Client: Which surface of the target does the binder cover?

Consultant: A largely nonpolar patch on an SCP2 sterol-binding domain-containing protein from Chloroflexota, bordered by its positively charged C-terminal tail. All structures and binding outcomes here are computed, not measured.

Client: The target sequence is: MPIPDTAKEIIEAMPRAFQPEKAQGLRATYQLELSGEGGGTWVMEIADGRCQVREGRADAPDGTLTMAASDYVALAKGELDVMGAFMSGRIQFQGDLGLAAKLPSLFKR

The starting minibinder is: NKEEIIKRLEEILKEFVEKYKKKAKESEFPLWYRLDMLPAALIFRESVKKAESSDPEEVEKEFRKKLEKIEKNQ

The predicted pose of the binder on its target:
Amino acid sequence: MPIPDTAKEIIEAMPRAFQPEKAQGLRATYQLELSGEGGGTWVMEIADGRCQVREGRADAPDGTLTMAASDYVALAKGELDVMGAFMSGRIQFQGDLGLAAKLPSLFKR
Amino acid sequence: NKEEIIKRLEEILKEFVEKYKKKAKESEFPLWYRLDMLPAALIFRESVKKAESSDPEEVEKEFRKKLEKIEKNQ
């Protein structure tokens, strides 16, 4: 399945790869803030073995990722210079880093 | 010194990123290999900050250990 061209499509497709058995007992809320063209705000909620994504903001997210929508799309497509983006301050995160590090393990590889 | 420790941490992150780019190209689900790079980069930033007030050799060991944990997730 090809990687979608927009951040919205990528984000909304993420729950399809979710592995409930790896998320037993986990309750976490992640805020995505993507700037620029094609950007917006999304919330990923993981609880009760489920992963749901909605547009909007969470009151008290466990973590907030902030970056340009174009950078997010480039990352998903394998085209982002991750070290360059990080060194320039284009990727920002606030919140529980331990929970952020667990997030990828909950999805199919 | 501080500049040398940061350079070593950058080299470790670069190796991790290149390894995961290769894994993603060979995967049916490449997105999540690519997304592993985000927590790795954030842990790198934390390690650079710790190197200002902690033993640089211990900071390097801890950074490698945290990256190994990401690699061992399934």

The first step is Asp36His, in the binder's second helix. What happens?

Consultant: Predicted binding is reduced. Asp36 rests against target Pro104 and forms a salt bridge with target Arg109. The variant has no reliable pose, but a mostly neutral histidine would presumably lose that charge pairing. The starting design remains the baseline.

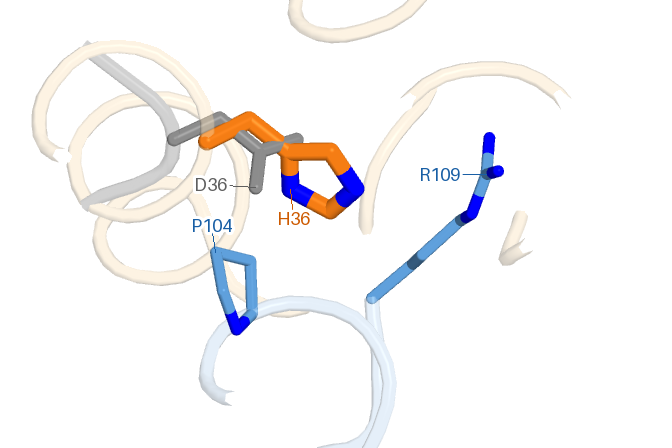
Asp36His beside target Pro104 and Arg109, with the old side chain gray, the new one orange and target residues blue. Only one of the repeated predictions is pictured each time, with dashes for its possible hydrogen bonds; a bond that most other predictions lack is treated as absent in the text.

Client: What about Phe29Gln, in the loop before helix 2, with Leu42Tyr in that helix?

Consultant: The pair is computed to be unfavorable and is dropped. Phe29 lies against target Lys108 and Arg109, and Leu42 against target Phe93 and Leu97. The variant cannot be placed with confidence; added polarity at either site might be responsible.

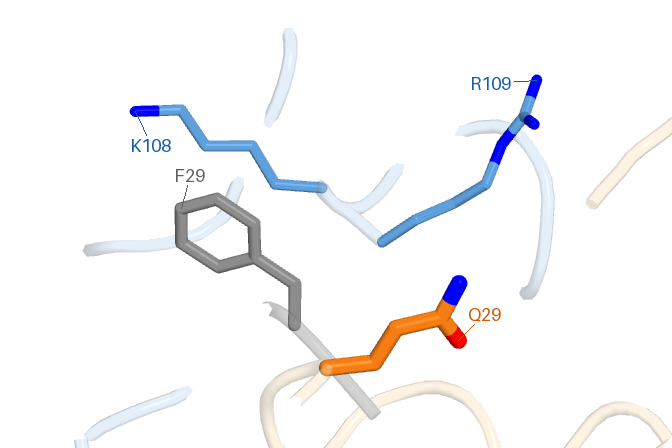
Phe29Gln with target Lys108 and Arg109.

Client: And Arg34Met, in helix 2?

Consultant: Computed binding goes up, making this the baseline. Arginine hydrogen-bonds to the backbone of target Ala76 and touches Lys77 and Gly78. Methionine instead meets target Leu75 and Gly78, suggesting that a flexible nonpolar chain fits well enough to offset the lost bond.

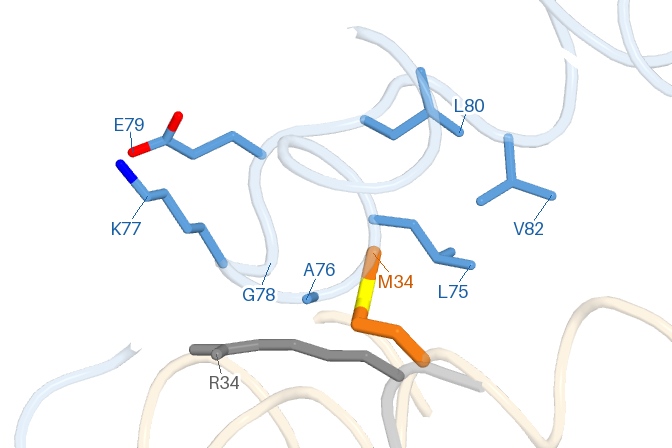
Arg34Met with target Leu75, Ala76, Lys77, Gly78 and their neighbors.

Client: Does Leu42Ile make a difference?

Consultant: It is predicted to strengthen binding and is kept. Both isomers touch target Phe86, Phe93 and Leu97, so those contacts don't explain the gain. Elsewhere, binder Asn73 gains hydrogen bonds to target Ala101 and Ser105, while binder Trp32 loses its bonds to the tail.

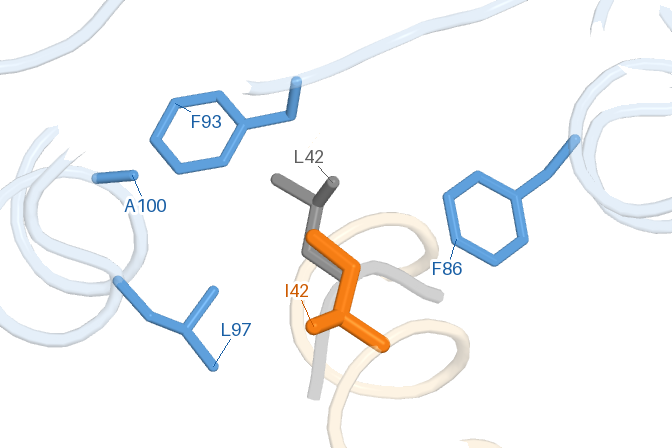
Leu42Ile among target Phe86, Phe93, Leu97 and Ala100.

Client: How do Pro30Met and Tyr33Trp fare, early in helix 2?

Consultant: Predicted binding is sharply reduced, so the baseline stands. Pro30 contacts target Ile3 and Lys77, and Tyr33 lies against target Arg109. No dependable pose emerges. Both replacements add bulk, so crowding is possible, but neither can be singled out.

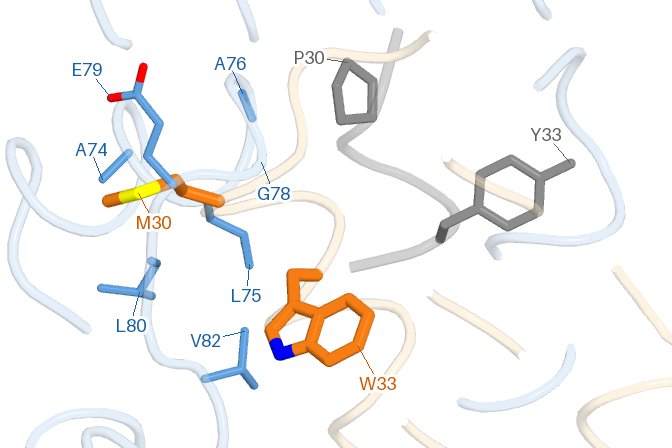
Pro30Met and Tyr33Trp laid onto the earlier design's pose, with target residues including Leu75, Ala76 and Gly78.

Client: What about Val17Ala in helix 1, Ser27Ala in the loop, Tyr33Ser and Ile42Met?

Consultant: The set is disfavored by the calculation and discarded. Ala17 loses valine's contact with target Met83. Ser27's hydrogen bond to the target Arg109 backbone disappears, and Ala27 and Ser33 only graze that residue. Met42 trades target Phe86 for Ala100. New backbone bonds between the loop and Arg109 apparently cannot make up for the thinner packing.

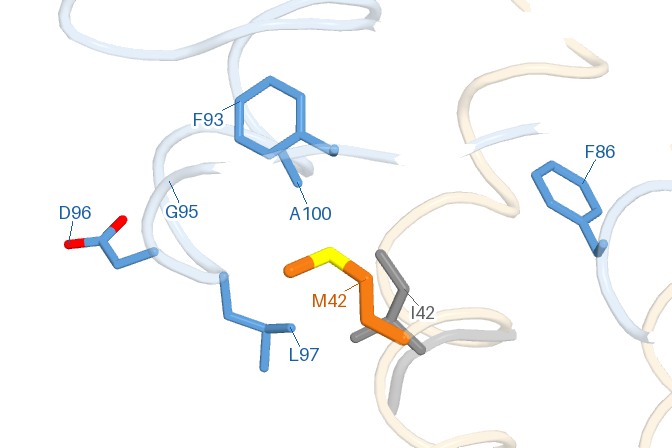
Ile42Met with target Phe86, Phe93, Leu97 and Ala100.

Client: And Phe29Asn, together with Ala41Ser in helix 2?

Consultant: Predicted binding is improved, and both join the baseline. Phe29 has no stable contact by this stage, whereas Asn29 hydrogen-bonds to the backbone of target Lys108 and touches Arg109. Ser41 keeps alanine's contact with target Phe86 but not Met83. The new bond is a plausible cause, though this step doesn't isolate it.

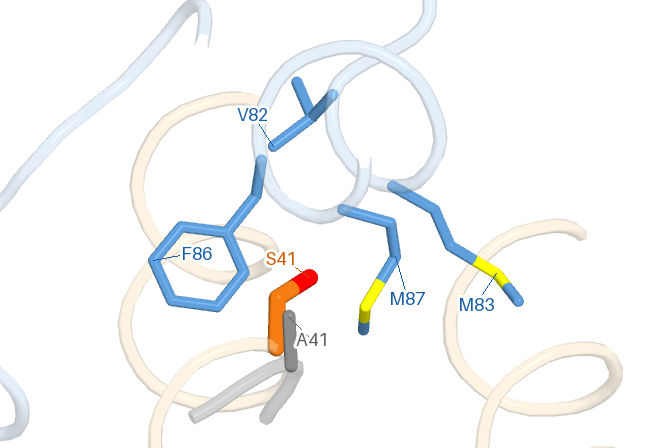
Ala41Ser near target Val82, Met83, Phe86 and Met87.

Client: What comes of Ser27Gln plus Phe44Val, farther along helix 2?

Consultant: Computed binding goes down steeply, and neither is kept. Ser27 bonds to the target Arg109 backbone, and Phe44 covers target Met87. Glutamine may be too long for the former role, or valine too short for the latter, but there is no trustworthy pose to check.

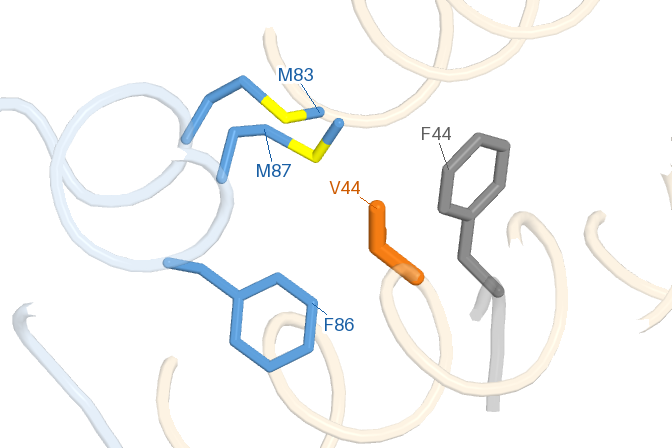
Phe44Val with target Met83, Phe86 and Met87.

Client: How about Lys21Arg, in helix 1?

Consultant: Predicted binding is essentially unchanged, so Lys21 stays. Lysine has no lasting target contact, and arginine, with the same charge, merely brushes target Leu80 and Asp81.

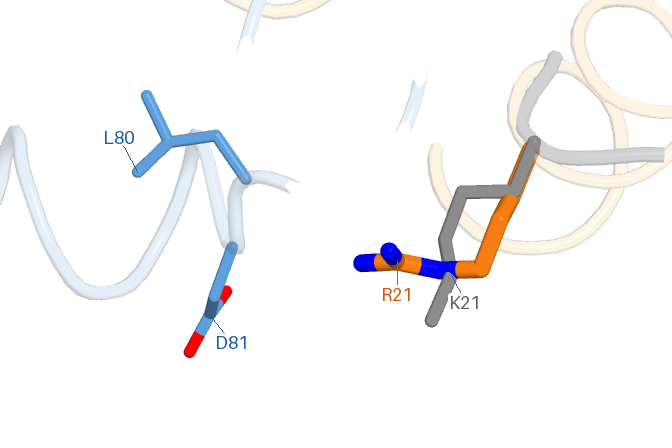
Lys21Arg beside target Leu80 and Asp81.

Client: And Trp32Pro with Pro39Ile, both in helix 2?

Consultant: They are computed to be favorable and are carried forward. Trp32 reaches target Met14, Pro104, Phe107 and Arg109; proline retains only Pro104 and Arg109. Ile39, however, extends from target Ala101 to Leu97 and Ala100. Proline generally suits a helix's first turn better than its middle, so helix geometry may contribute along with the new packing.

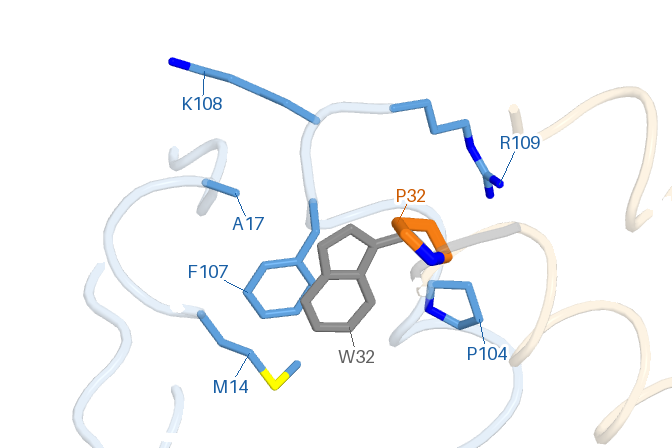
Trp32Pro with target Met14, Pro104, Phe107 and Arg109.

Client: What do Val17Ile, Pro32Ala, Tyr33Leu and Met34Leu do together?

Consultant: They are predicted to weaken binding greatly, and the baseline holds. The binder shifts. Met34 lies against target Leu75, Gly78, Leu80 and Val82, whereas Leu34 meets Tyr72, Leu75 and Ala76. Leu33 hardly reaches target Arg109. Ile17 adds target Val82, and Ala32 exchanges target Pro104 for Phe107 and a backbone bond to Arg109. New contacts evidently need not mean a better fit.

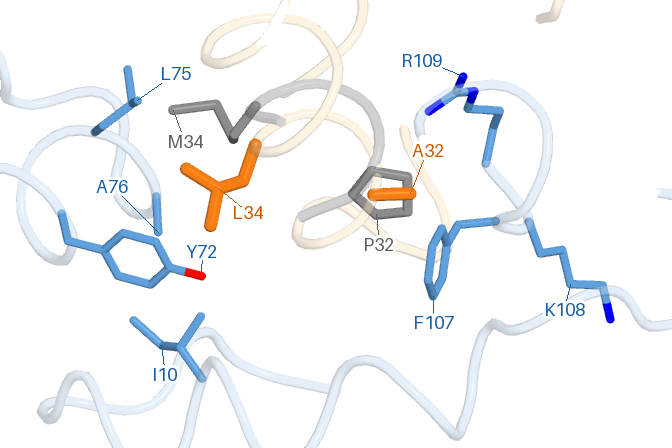
Met34Leu and Pro32Ala, with the old binder laid onto the new pose, near target Tyr72, Leu75, Ala76, Phe107 and Arg109.

Client: What about Glu18Lys in helix 1, with Asn29Phe, Pro32Trp and Met34Ala?

Consultant: Computed binding stays about level, and none is adopted. Trp32 adds target Met14, Leu103 and Phe107, but Ala34 keeps only target Leu75, and Phe29 replaces the hydrogen bond to target Lys108 with packing. Neither residue at position 18 steadily contacts the target. Gains and losses may cancel.

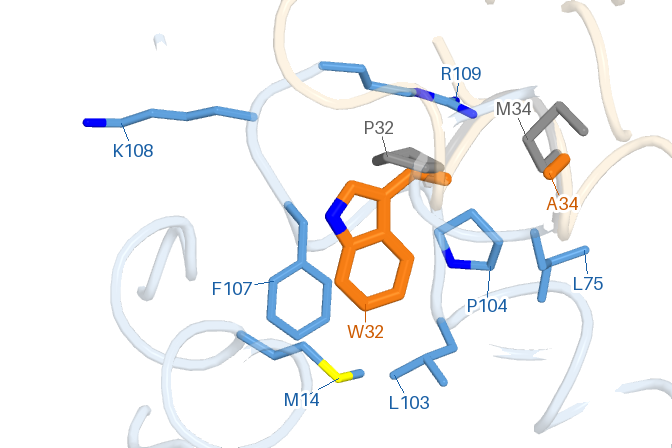
Pro32Trp and Met34Ala with target Met14, Leu75, Leu103, Pro104 and Phe107.

Client: And Leu31Ile, Met37Phe, Leu38Met and Arg45Phe, along helix 2?

Consultant: This step is strongly disfavored by the calculation and is dropped. Ile31 loses target Leu75, and Met38 loses target Phe86 and Ile91. Phe45 still touches Phe86 but lacks arginine's hydrogen bond to its backbone, while Phe37 simply keeps target Val82. The blame can't be divided, but shape seems to matter beyond being nonpolar.

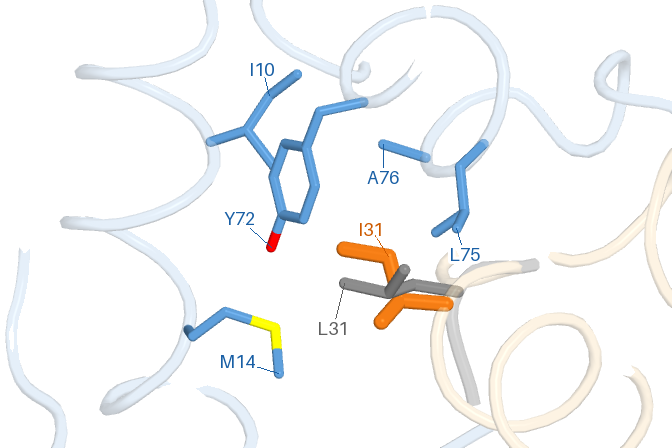
Leu31Ile among target Ile10, Met14, Tyr72, Leu75 and Ala76.

Client: How does Met34Lys fare alone?

Consultant: Predicted binding is about unchanged, so Met34 remains. Lysine preserves contact with target Leu75, Gly78 and Val82, and hydrogen-bonds to the Leu80 backbone. Methionine's earlier advantage over arginine therefore probably reflects its slender shape more than removal of charge.

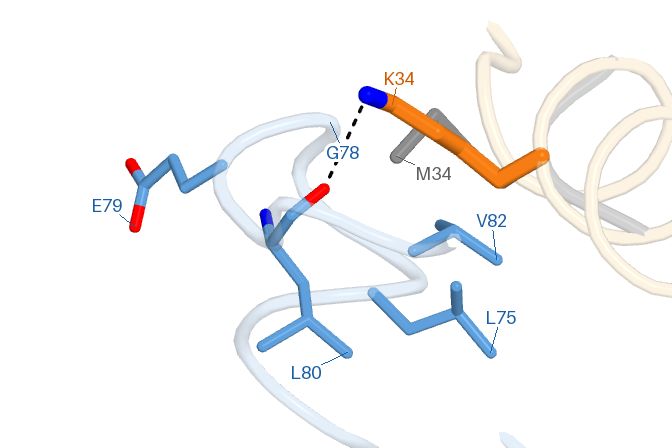
Met34Lys with target Leu75, Gly78, Leu80 and Val82.

Client: And Ile39Val?

Consultant: Computed binding holds roughly steady, and the baseline keeps Ile39. The shorter valine touches target Ala101 but loses Leu97 and Ala100. Those contacts thus seem dispensable, and unlikely to explain the earlier gain from Trp32Pro with Pro39Ile.

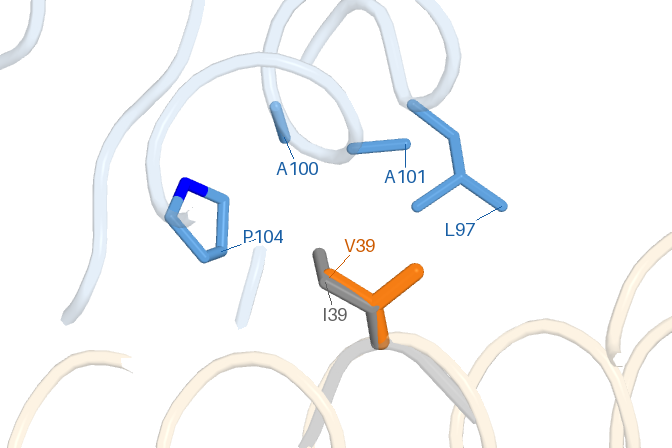
Ile39Val near target Leu97, Ala100, Ala101 and Pro104.

Client: What about Ser27Ala, with Met37Ile, Ile43Tyr and Ser53Thr in helix 2?

Consultant: The combination is favored by the calculation and becomes the baseline. The larger Tyr43 settles against target Leu97, which isoleucine only skims. Ile37 keeps target Val82, and position 53 still makes no steady contact. Ala27 gives up serine's hydrogen bond, but the backbones of binder Glu28 and Asn29 now pair with that of target Arg109. Similar pairing appears in the disfavored set containing Ser27Ala, so it doesn't guarantee a gain, and no single replacement can be credited.

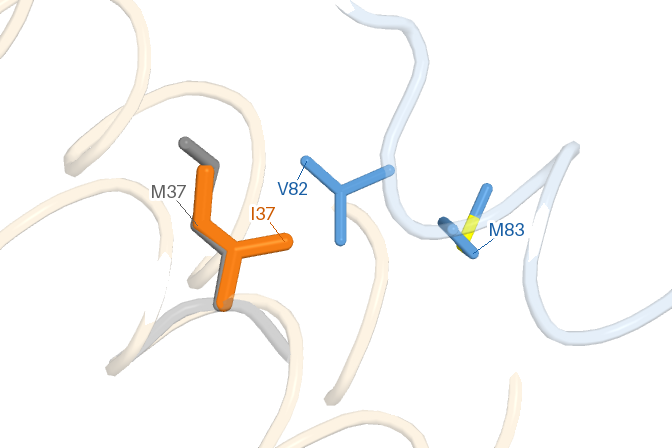
Met37Ile beside target Val82 and Met83.

Client: Which design is best overall?

Consultant: That last baseline, whose predicted binding is greatly improved over the start, with a confidently modelled interface. It carries Ser27Ala, Phe29Asn, Trp32Pro, Arg34Met, Met37Ile, Pro39Ile, Ala41Ser, Leu42Ile, Ile43Tyr and Ser53Thr.

Its sequence is: NKEEIIKRLEEILKEFVEKYKKKAKEAENPLPYMLDILIASIYFRESVKKAETSDPEEVEKEFRKKLEKIEKNQ

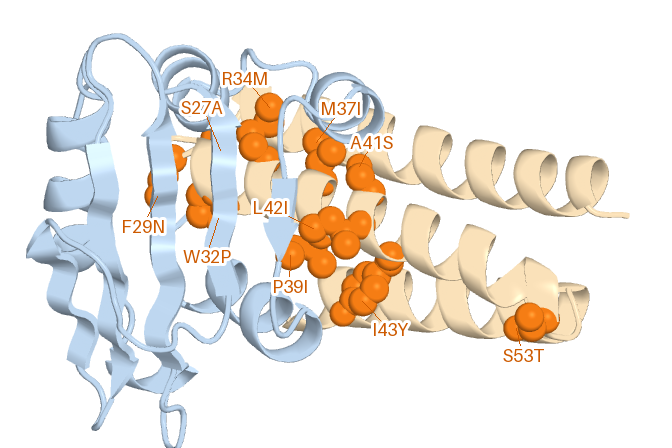
The final complex, with the target pale blue, the binder pale orange and side chains that differ from the start as orange spheres.

Client: So what does this target want from a binder?

Consultant: The predictions favor a closely fitted nonpolar face on helix 2, with polar contacts at the target's tail. Single replacements give the clearest evidence: acidic Asp36 opposite target Arg109, branched Ile42 against target Phe86, Phe93 and Leu97, and a long, slender methionine or lysine at 34 beside target Leu75.

Grouped replacements suggest, less certainly, leucines at binder positions 31 and 38, aromatic rings at 33, 43 and 44, a hydrogen-bonding asparagine at 29, and prolines at 30 and 32, with isoleucine or valine at 39.

The calculation argues against histidine at 36, and against combinations that add bulk at 30 and 33, shrink Tyr33 or Phe44, or reshape the leucines at 31 and 38.